# A minibinder for a strand edge of bacterial pectate lyase

A tryptophan near the N-terminus of the target, a bacterial pectate lyase, is the most distinctive residue of this site. Just before it runs a strand that pairs with the first strand of an 81-residue minibinder.

Target: MHCLGTCTLLNVWWEDVGEDAATFKGTSASQTMTIDGGGARKASDKVFQHNGPGTMYIRNFQVNDFGKLYRSCGNCKTQYKRNVVVDNVTATVPGKTLVGINTNYGDTAKLTRITIVGDSSRKIVPCEKYKGVTSGEPTKTGSGPDSTNCLYTTANITYQ

Starting design: RDNVVDPAADFVVIGFPNPLNLDEADIAEVRRQLAEHLPGADVEKLLREPARRSSRRRAARFRVEVNGETVRVLVIENVRF

In silico complex, binder last:
Amino acid sequence: MHCLGTCTLLNVWWEDVGEDAATFKGTSASQTMTIDGGGARKASDKVFQHNGPGTMYIRNFQVNDFGKLYRSCGNCKTQYKRNVVVDNVTATVPGKTLVGINTNYGDTAKLTRITIVGDSSRKIVPCEKYKGVTSGEPTKTGSGPDSTNCLYTTANITYQ
Amino acid sequence: RDNVVDPAADFVVIGFPNPLNLDEADIAEVRRQLAEHLPGADVEKLLREPARRSSRRRAARFRVEVNGETVRVLVIENVRF
């Protein structure tokens, strides 16, 4: 599924995502993609891809068996500041990363009311940081909360 | 699912178990979700549109006015797993 402008997905369930469930390809920083309700599983790469500018909201959502819940495009030919807001999301193992963002383009991820289920060793990375590129491969630069890009604290995450 | 939707205009997608057989309670629920998620939506003027010739998806189509702009609504056959 590709959104070329502002779009809203309500109560949409992807039982077997494969590579990507939906991609936000907006053209203006004022455009948004909103996901509210629903869930996804079997996302070998990522559930949501963000290629254009603007903000993606992911709310009241369930994910299990995933690579990433959200990825800001790491190697798009044109790069933008992108924002993601994740609220009231349950992530169940197995899984690798909730959000991956490019800090060199000013990306932000705000995480609130996150529940992680079955991750006793706490392997799931809530926010993974990259140096994005316009060709070739992005480079992982770190992970974890901060005051600039990965906007959350440990109080925002509940382990069950 | 592998379905791709590339509309040029703003739109809403709503998952429903049986979009080709929506009763009045179902349409009221569509209005409720639109009112909740689209500030300024004139949900009392929700209009059903005919099926598209080339649609590969079982879906009901509507339009709604949001602050003077037409927004398309696609209600698709989709259920919780």

Structures and outcomes alike are computed rather than measured, so the binding effects may be mistaken.

Initially, binder residues 11 to 15 follow the target from Thr6 to Leu10, the binder's first helix reaches target Asn11 and Asp36, and its tail rests on target Trp13. Each step changes the best design so far, called the template. Changes always refer to the binder.

## The helix and the leading loop

All told, the Q33Y variant is predicted to bind more weakly. Gln33, on the binder's helix, hydrogen-bonds to target Asn11, whereas tyrosine lies against Leu10 and Asn11. Binder Pro7 also gains contact with target Leu4, and Gly15 a backbone hydrogen bond to Asn11. The ring may be too bulky here, though the contacts do not show why. The starting design remains the template.

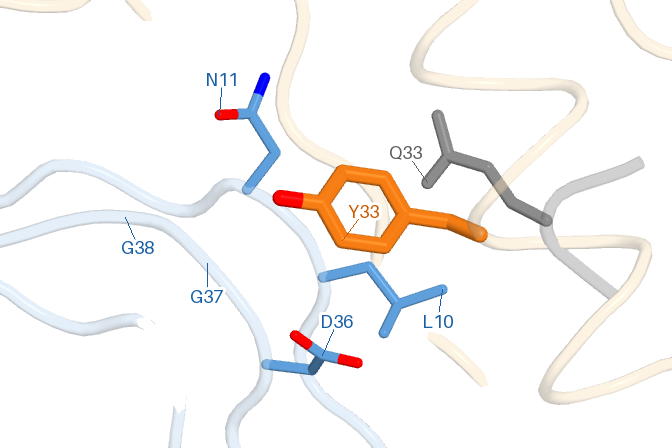
Q33Y near target Leu10, Asn11 and Asp36, with the old side chain gray, the new one orange and target residues blue. In every panel, a dashed line is a polar contact in that particular model; only those that persist from model to model count as bonds in the text.

Summary for D10R: a predicted improvement. In the loop leading into the binder's strand, Asp10 touches target Thr6 and hydrogen-bonds to its backbone. Arginine keeps the contact without the bond. Its longer chain or opposite charge may suit this spot, but no new interaction accounts for the gain. D10R enters the template.

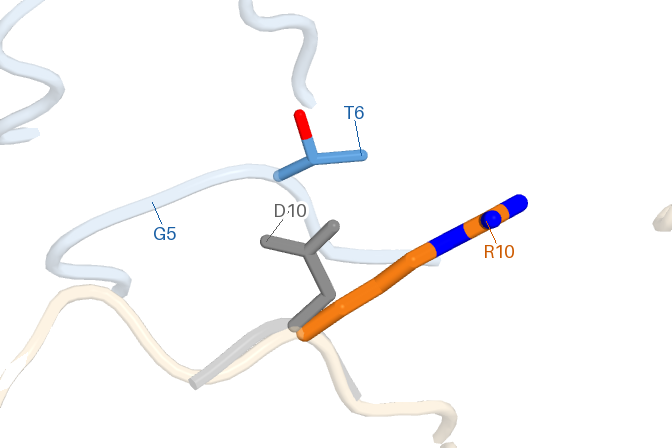
D10R beside target Gly5 and Thr6.

## The paired strand and its surroundings

The interaction made by the I14Y+L38M+F81L variant is predicted to lose much of the template's strength. In the template, Ile14 sits on target Leu10, Leu38 grazes Thr8, and the terminal Phe81 lies among Trp13, Glu15, Gly39, Ala40 and Arg41. The variant cannot be placed reliably. Crowding at position 14 or loss of the terminal ring could be responsible, and all three changes are dropped.

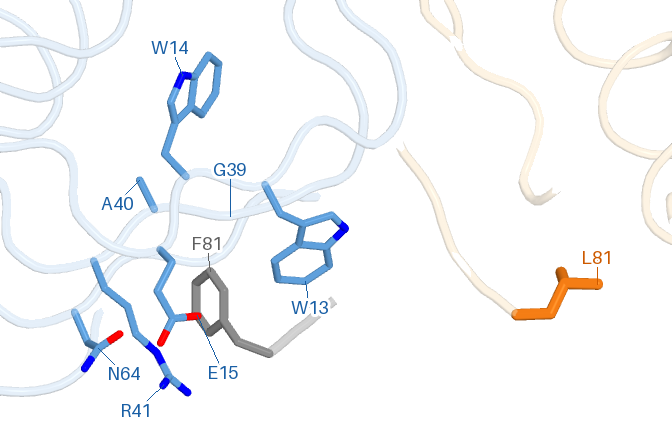
F81L, with the variant laid onto the earlier design's pose, near target Trp13, Glu15 and Arg41.

With V13E, the design is expected to be a far looser binder than the template. Val13 contacts target Met1 and Leu9, while its backbone pairs with Thr8 and Leu10. No dependable binding position emerges with glutamate, plausibly because a charge is costly to bury between these nonpolar side chains. Valine stays.

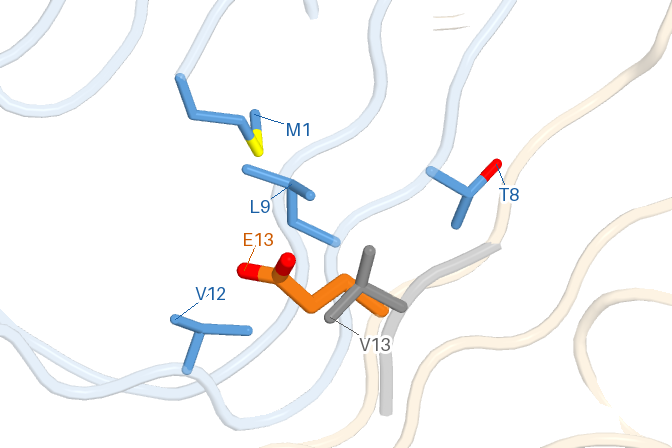
V13E among target Met1, Thr8, Leu9 and Val12.

Modeling suggests that, upon I14F+G15L+H37M, the binder loses a great deal of affinity. The template's Ile14, Gly15 and His37 all meet target Leu10, Gly15 through a backbone hydrogen bond, and His37 also touches Asp36. The variant's placement is uncertain. Added bulk around Leu10 may obstruct strand pairing, but no single change can be blamed, and none is kept.

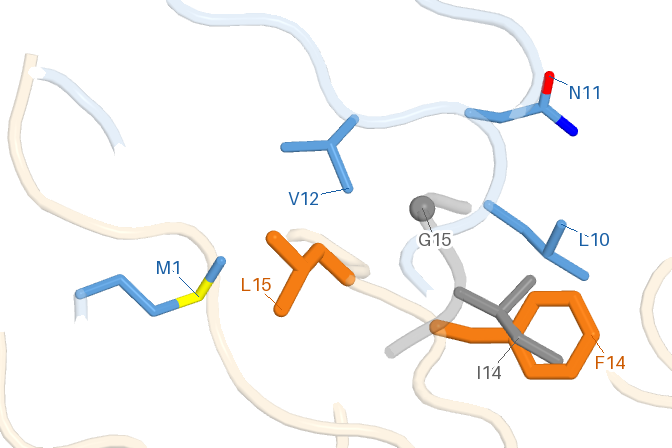
G15L and I14F near target Leu10, Asn11 and Val12.

G15S is likely, relative to the template, to be very detrimental to binding. Gly15 ends the paired stretch with its backbone bond to target Leu10, and the serine variant finds no convincing fit. Since even this small side chain fares badly, the position probably needs glycine's lack of bulk or its backbone freedom. That would also fit the preceding leucine result. Glycine is retained.

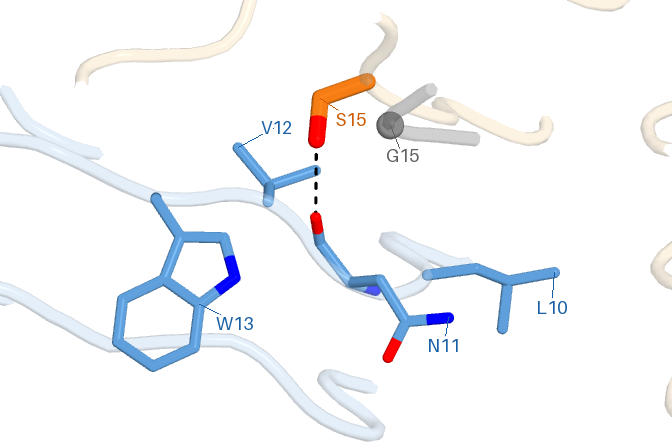
G15S beside target Leu10, Asn11, Val12 and Trp13.

All told, the F11H+H37K+R61V variant binds more weakly in the prediction. His11 preserves backbone pairing with target Thr6 and Thr8 but loses phenylalanine's contact with Cys3 and Cys7. Lys37 still touches Leu10 and Asp36 and adds a salt bridge to the latter. Position 61, on the second binder strand, has no lasting target contact either way. Binder Gly15 also loses its bond to Leu10. These losses may outweigh the salt bridge, and the template stands.

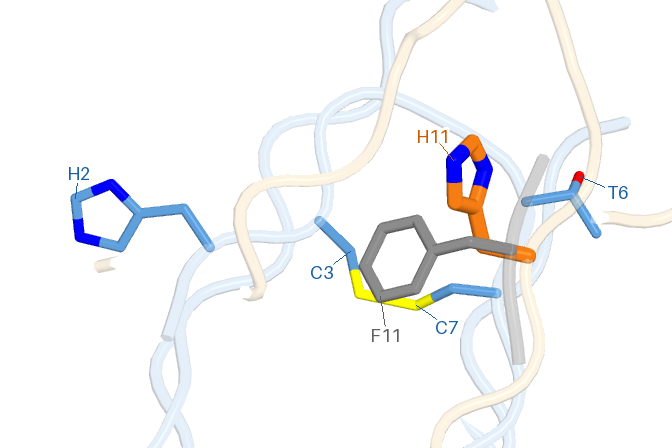
F11H near target His2, Cys3, Thr6 and Cys7.

## The rim at target Thr6 and the face at Leu10

Summary for R10G: a computed setback. Arginine rests on target Thr6, which glycine scarcely reaches. Glycine also makes a loop more flexible, so a long side chain may help through both coverage and loop order. Arg10 stays.

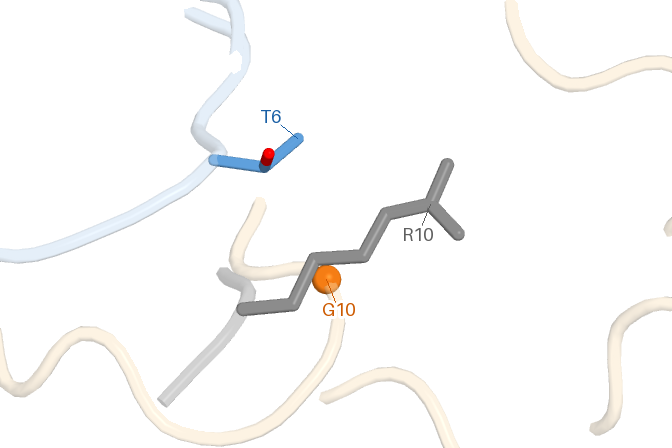
R10G beside target Thr6.

The A8S+H37I+I76Y variant is predicted to interact far more weakly than the template. Ala8, in the leading loop, has no regular target partner. His37 lies against target Leu10 and Asp36, and Ile76, on the third binder strand, only brushes Val12. With no trustworthy model of the bound variant, the cause is unresolved, though branched isoleucine is less comfortable in many helices and tyrosine needs extra room. The set is discarded.

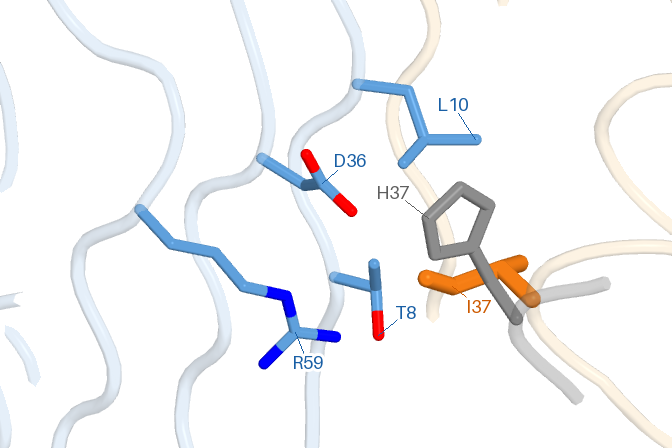
H37I near target Thr8, Leu10, Asp36 and Arg59.

With V13I+Q33L+E36R, the design is modeled as a tighter binder than the template. Ile13 keeps the backbone pairing and the contact with target Met1, although Leu9 drops out in this model. Leu33 gives up the hydrogen bond to Asn11 and only skims it and Leu10. Binder position 36, on the helix, makes no sustained target contact as glutamate or arginine. The contacts leave the gain unexplained, and all three changes enter the template together.

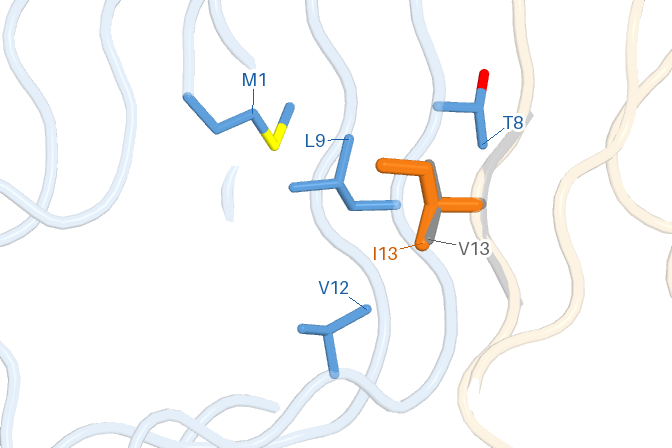
V13I among target Met1, Thr8, Leu9 and Val12.

## The target's N-terminus

Modeling suggests that, upon P7F+F11V+A59I, the binder's affinity falls sharply. Pro7 hardly reaches target Leu4, whereas Phe7 touches Met1 and forms backbone bonds with His2 and Leu4. Binder Val5 also pairs with His2, and Ile13 and Leu33 pick up target Leu9 and Leu10, respectively. Val11, however, retains only Cys7 and the Thr8 pairing, losing Met1, Cys3 and the bond to Thr6. Binder position 59, on the second strand, remains without a steady partner. The missing ring at position 11 is a plausible cause, and the template is unchanged.

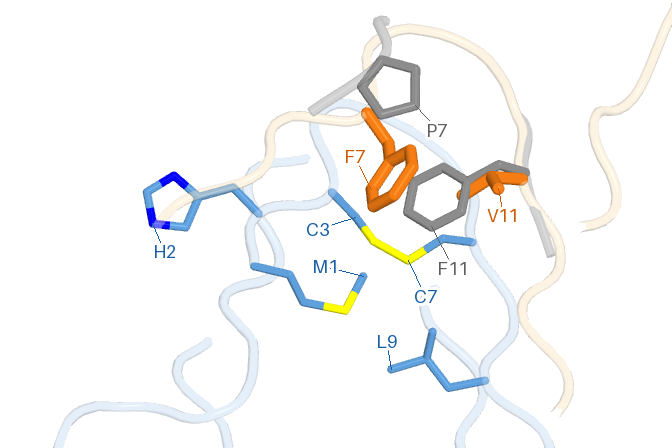
F11V and P7F near target Met1, His2, Cys3, Cys7 and Leu9.

P7F+V79R+R80P is likely to be about neutral for binding. Phe7 and Val5 again form backbone bonds at the target's N-terminus. In the tail, position 79 still grazes target Trp13, and proline at 80 rests on it as arginine did. The extra pairing brings no evident net benefit, so the changes are left out. The result also suggests that P7F is not the main cause of the preceding loss.

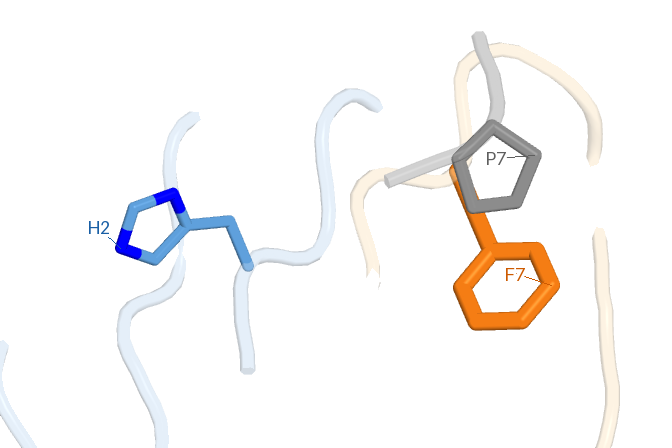
P7F beside target His2.

All told, the D6Q+I13M+H37F variant is predicted to bind about as well as the template. Asp6 touches target Leu4 in the template, while glutamine only skirts His2 and Leu4. Met13 keeps the strand pairing and reaches target Leu9 and Val12 as well as Met1. Phe37 covers Leu10 and Asp36 as histidine does. Positions 13 and 37 seem to allow some uncharged alternatives, though opposing effects could cancel. The template stays.

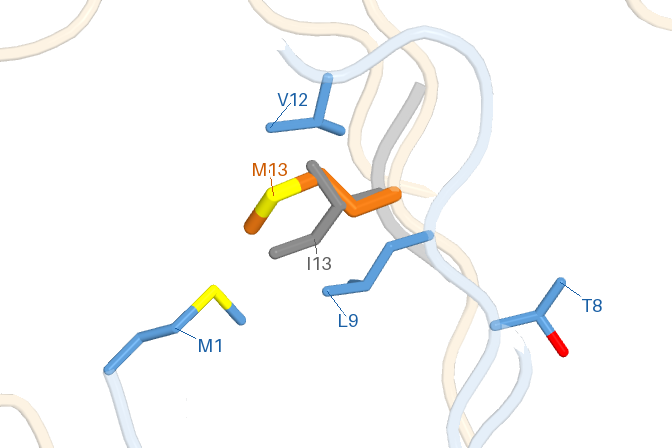
I13M among target Met1, Thr8, Leu9 and Val12.

## The tail at target Trp13 and the helix at Asp36

Summary for N78S: an improvement, as computed. Asn78 lies against target Val12 and Trp13 and hydrogen-bonds to the Trp13 backbone. Serine keeps that bond but sheds the packing, and binder Phe11 loses contact with target Met1. A smaller polar group may make the bond with less strain, although the contacts alone do not explain the gain. N78S joins the template.

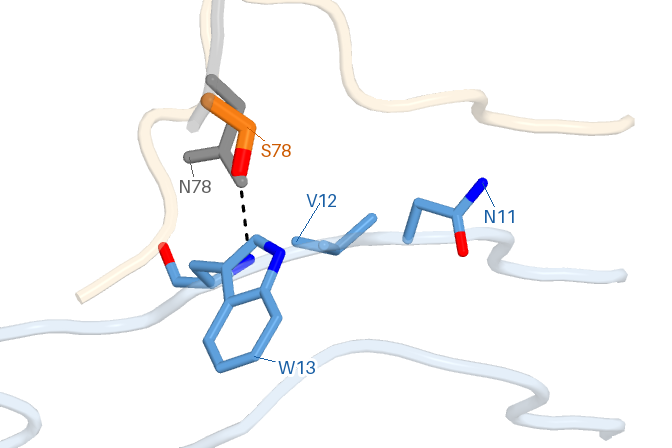
N78S beside target Asn11, Val12 and Trp13.

The interaction made by the D6V+I13W+F81K variant is expected to be much weaker than the template's. Asp6 has no settled partner in this template, whereas Val6 pairs with target His2 and Leu4 and touches Cys3. Binder Val4, Val5 and His37 gain interactions too. Trp13 of the binder keeps isoleucine's contacts with Met1 and Leu9 and its backbone pairing. Lys81 makes backbone hydrogen bonds to target Glu15 and Arg41, but packs only against Glu15, leaving Trp13, Gly39 and Ala40. Loss of that aromatic cover may dominate, although tryptophan's bulk could contribute. Nothing is carried forward.

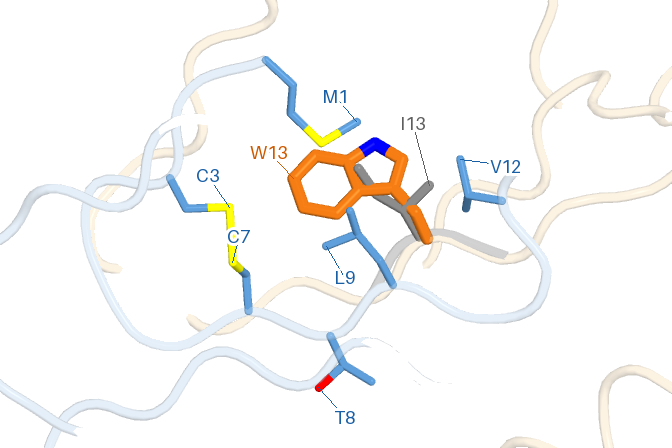
I13W near target Met1, Cys3, Cys7, Leu9 and Val12.

Under H37E, the design is modeled as a looser binder than the template. Histidine touches target Leu10 and Asp36. Glutamate keeps Leu10 and forms a salt bridge with target Arg59, but brings its negative charge close to Asp36. Binder Phe11 also loses Cys3 and Cys7. Repulsion and that lost packing probably outweigh the bridge, so His37 stays.

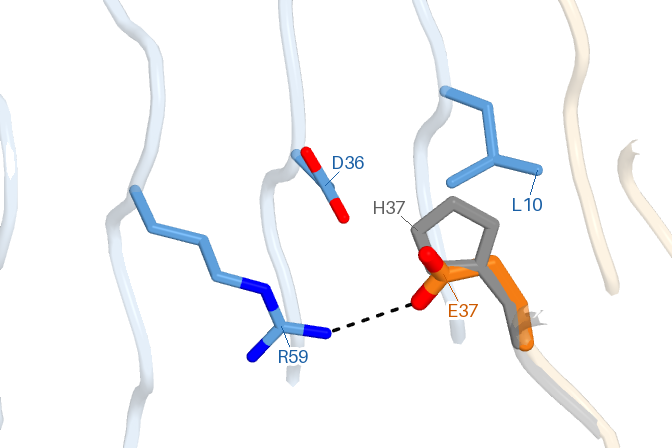
H37E among target Leu10, Asp36 and Arg59.

## What the target wants

The best design carries D10R+V13I+Q33L+E36R+N78S. It is predicted to bind far better than the starting design, with a confidently modeled interface.

Final design: RDNVVDPAARFVIIGFPNPLNLDEADIAEVRRLLARHLPGADVEKLLREPARRSSRRRAARFRVEVNGETVRVLVIESVRF

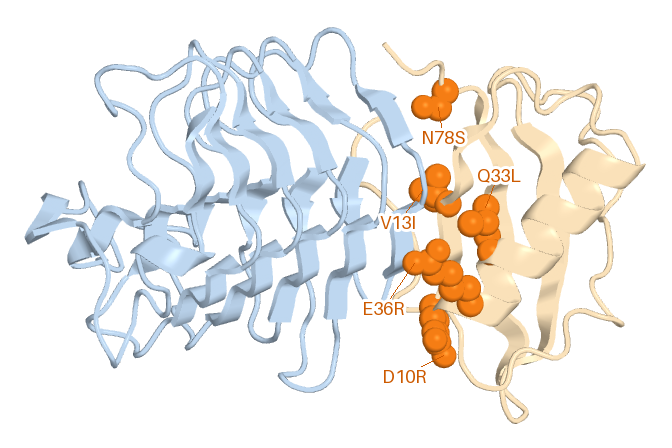
The final complex, with the target pale blue, the binder pale orange and side chains that differ from the start as orange spheres.

The predictions favor a binder strand paired with target Thr6, Thr8 and Leu10. Along it, they favor phenylalanine at 11 over the target's cysteines, a medium nonpolar residue at 13 against Met1 and Leu9, valine and isoleucine at 12 and 14 on Leu10, and glycine at 15. At the edges, they prefer arginine at 10 on Thr6, histidine or perhaps phenylalanine at 37, serine at 78 bonded to the Trp13 backbone, and phenylalanine at 81 between Trp13 and Arg41. The preferences at 11, 14 and 81 rest on combined changes, and position 12 is untested.

The predictions argue against a negative charge at 13 or 37, a side chain at 15, glycine at 10 and tyrosine at 33. Extra backbone bonds to the target's N-terminus bring no predicted net gain in any variant that forms them.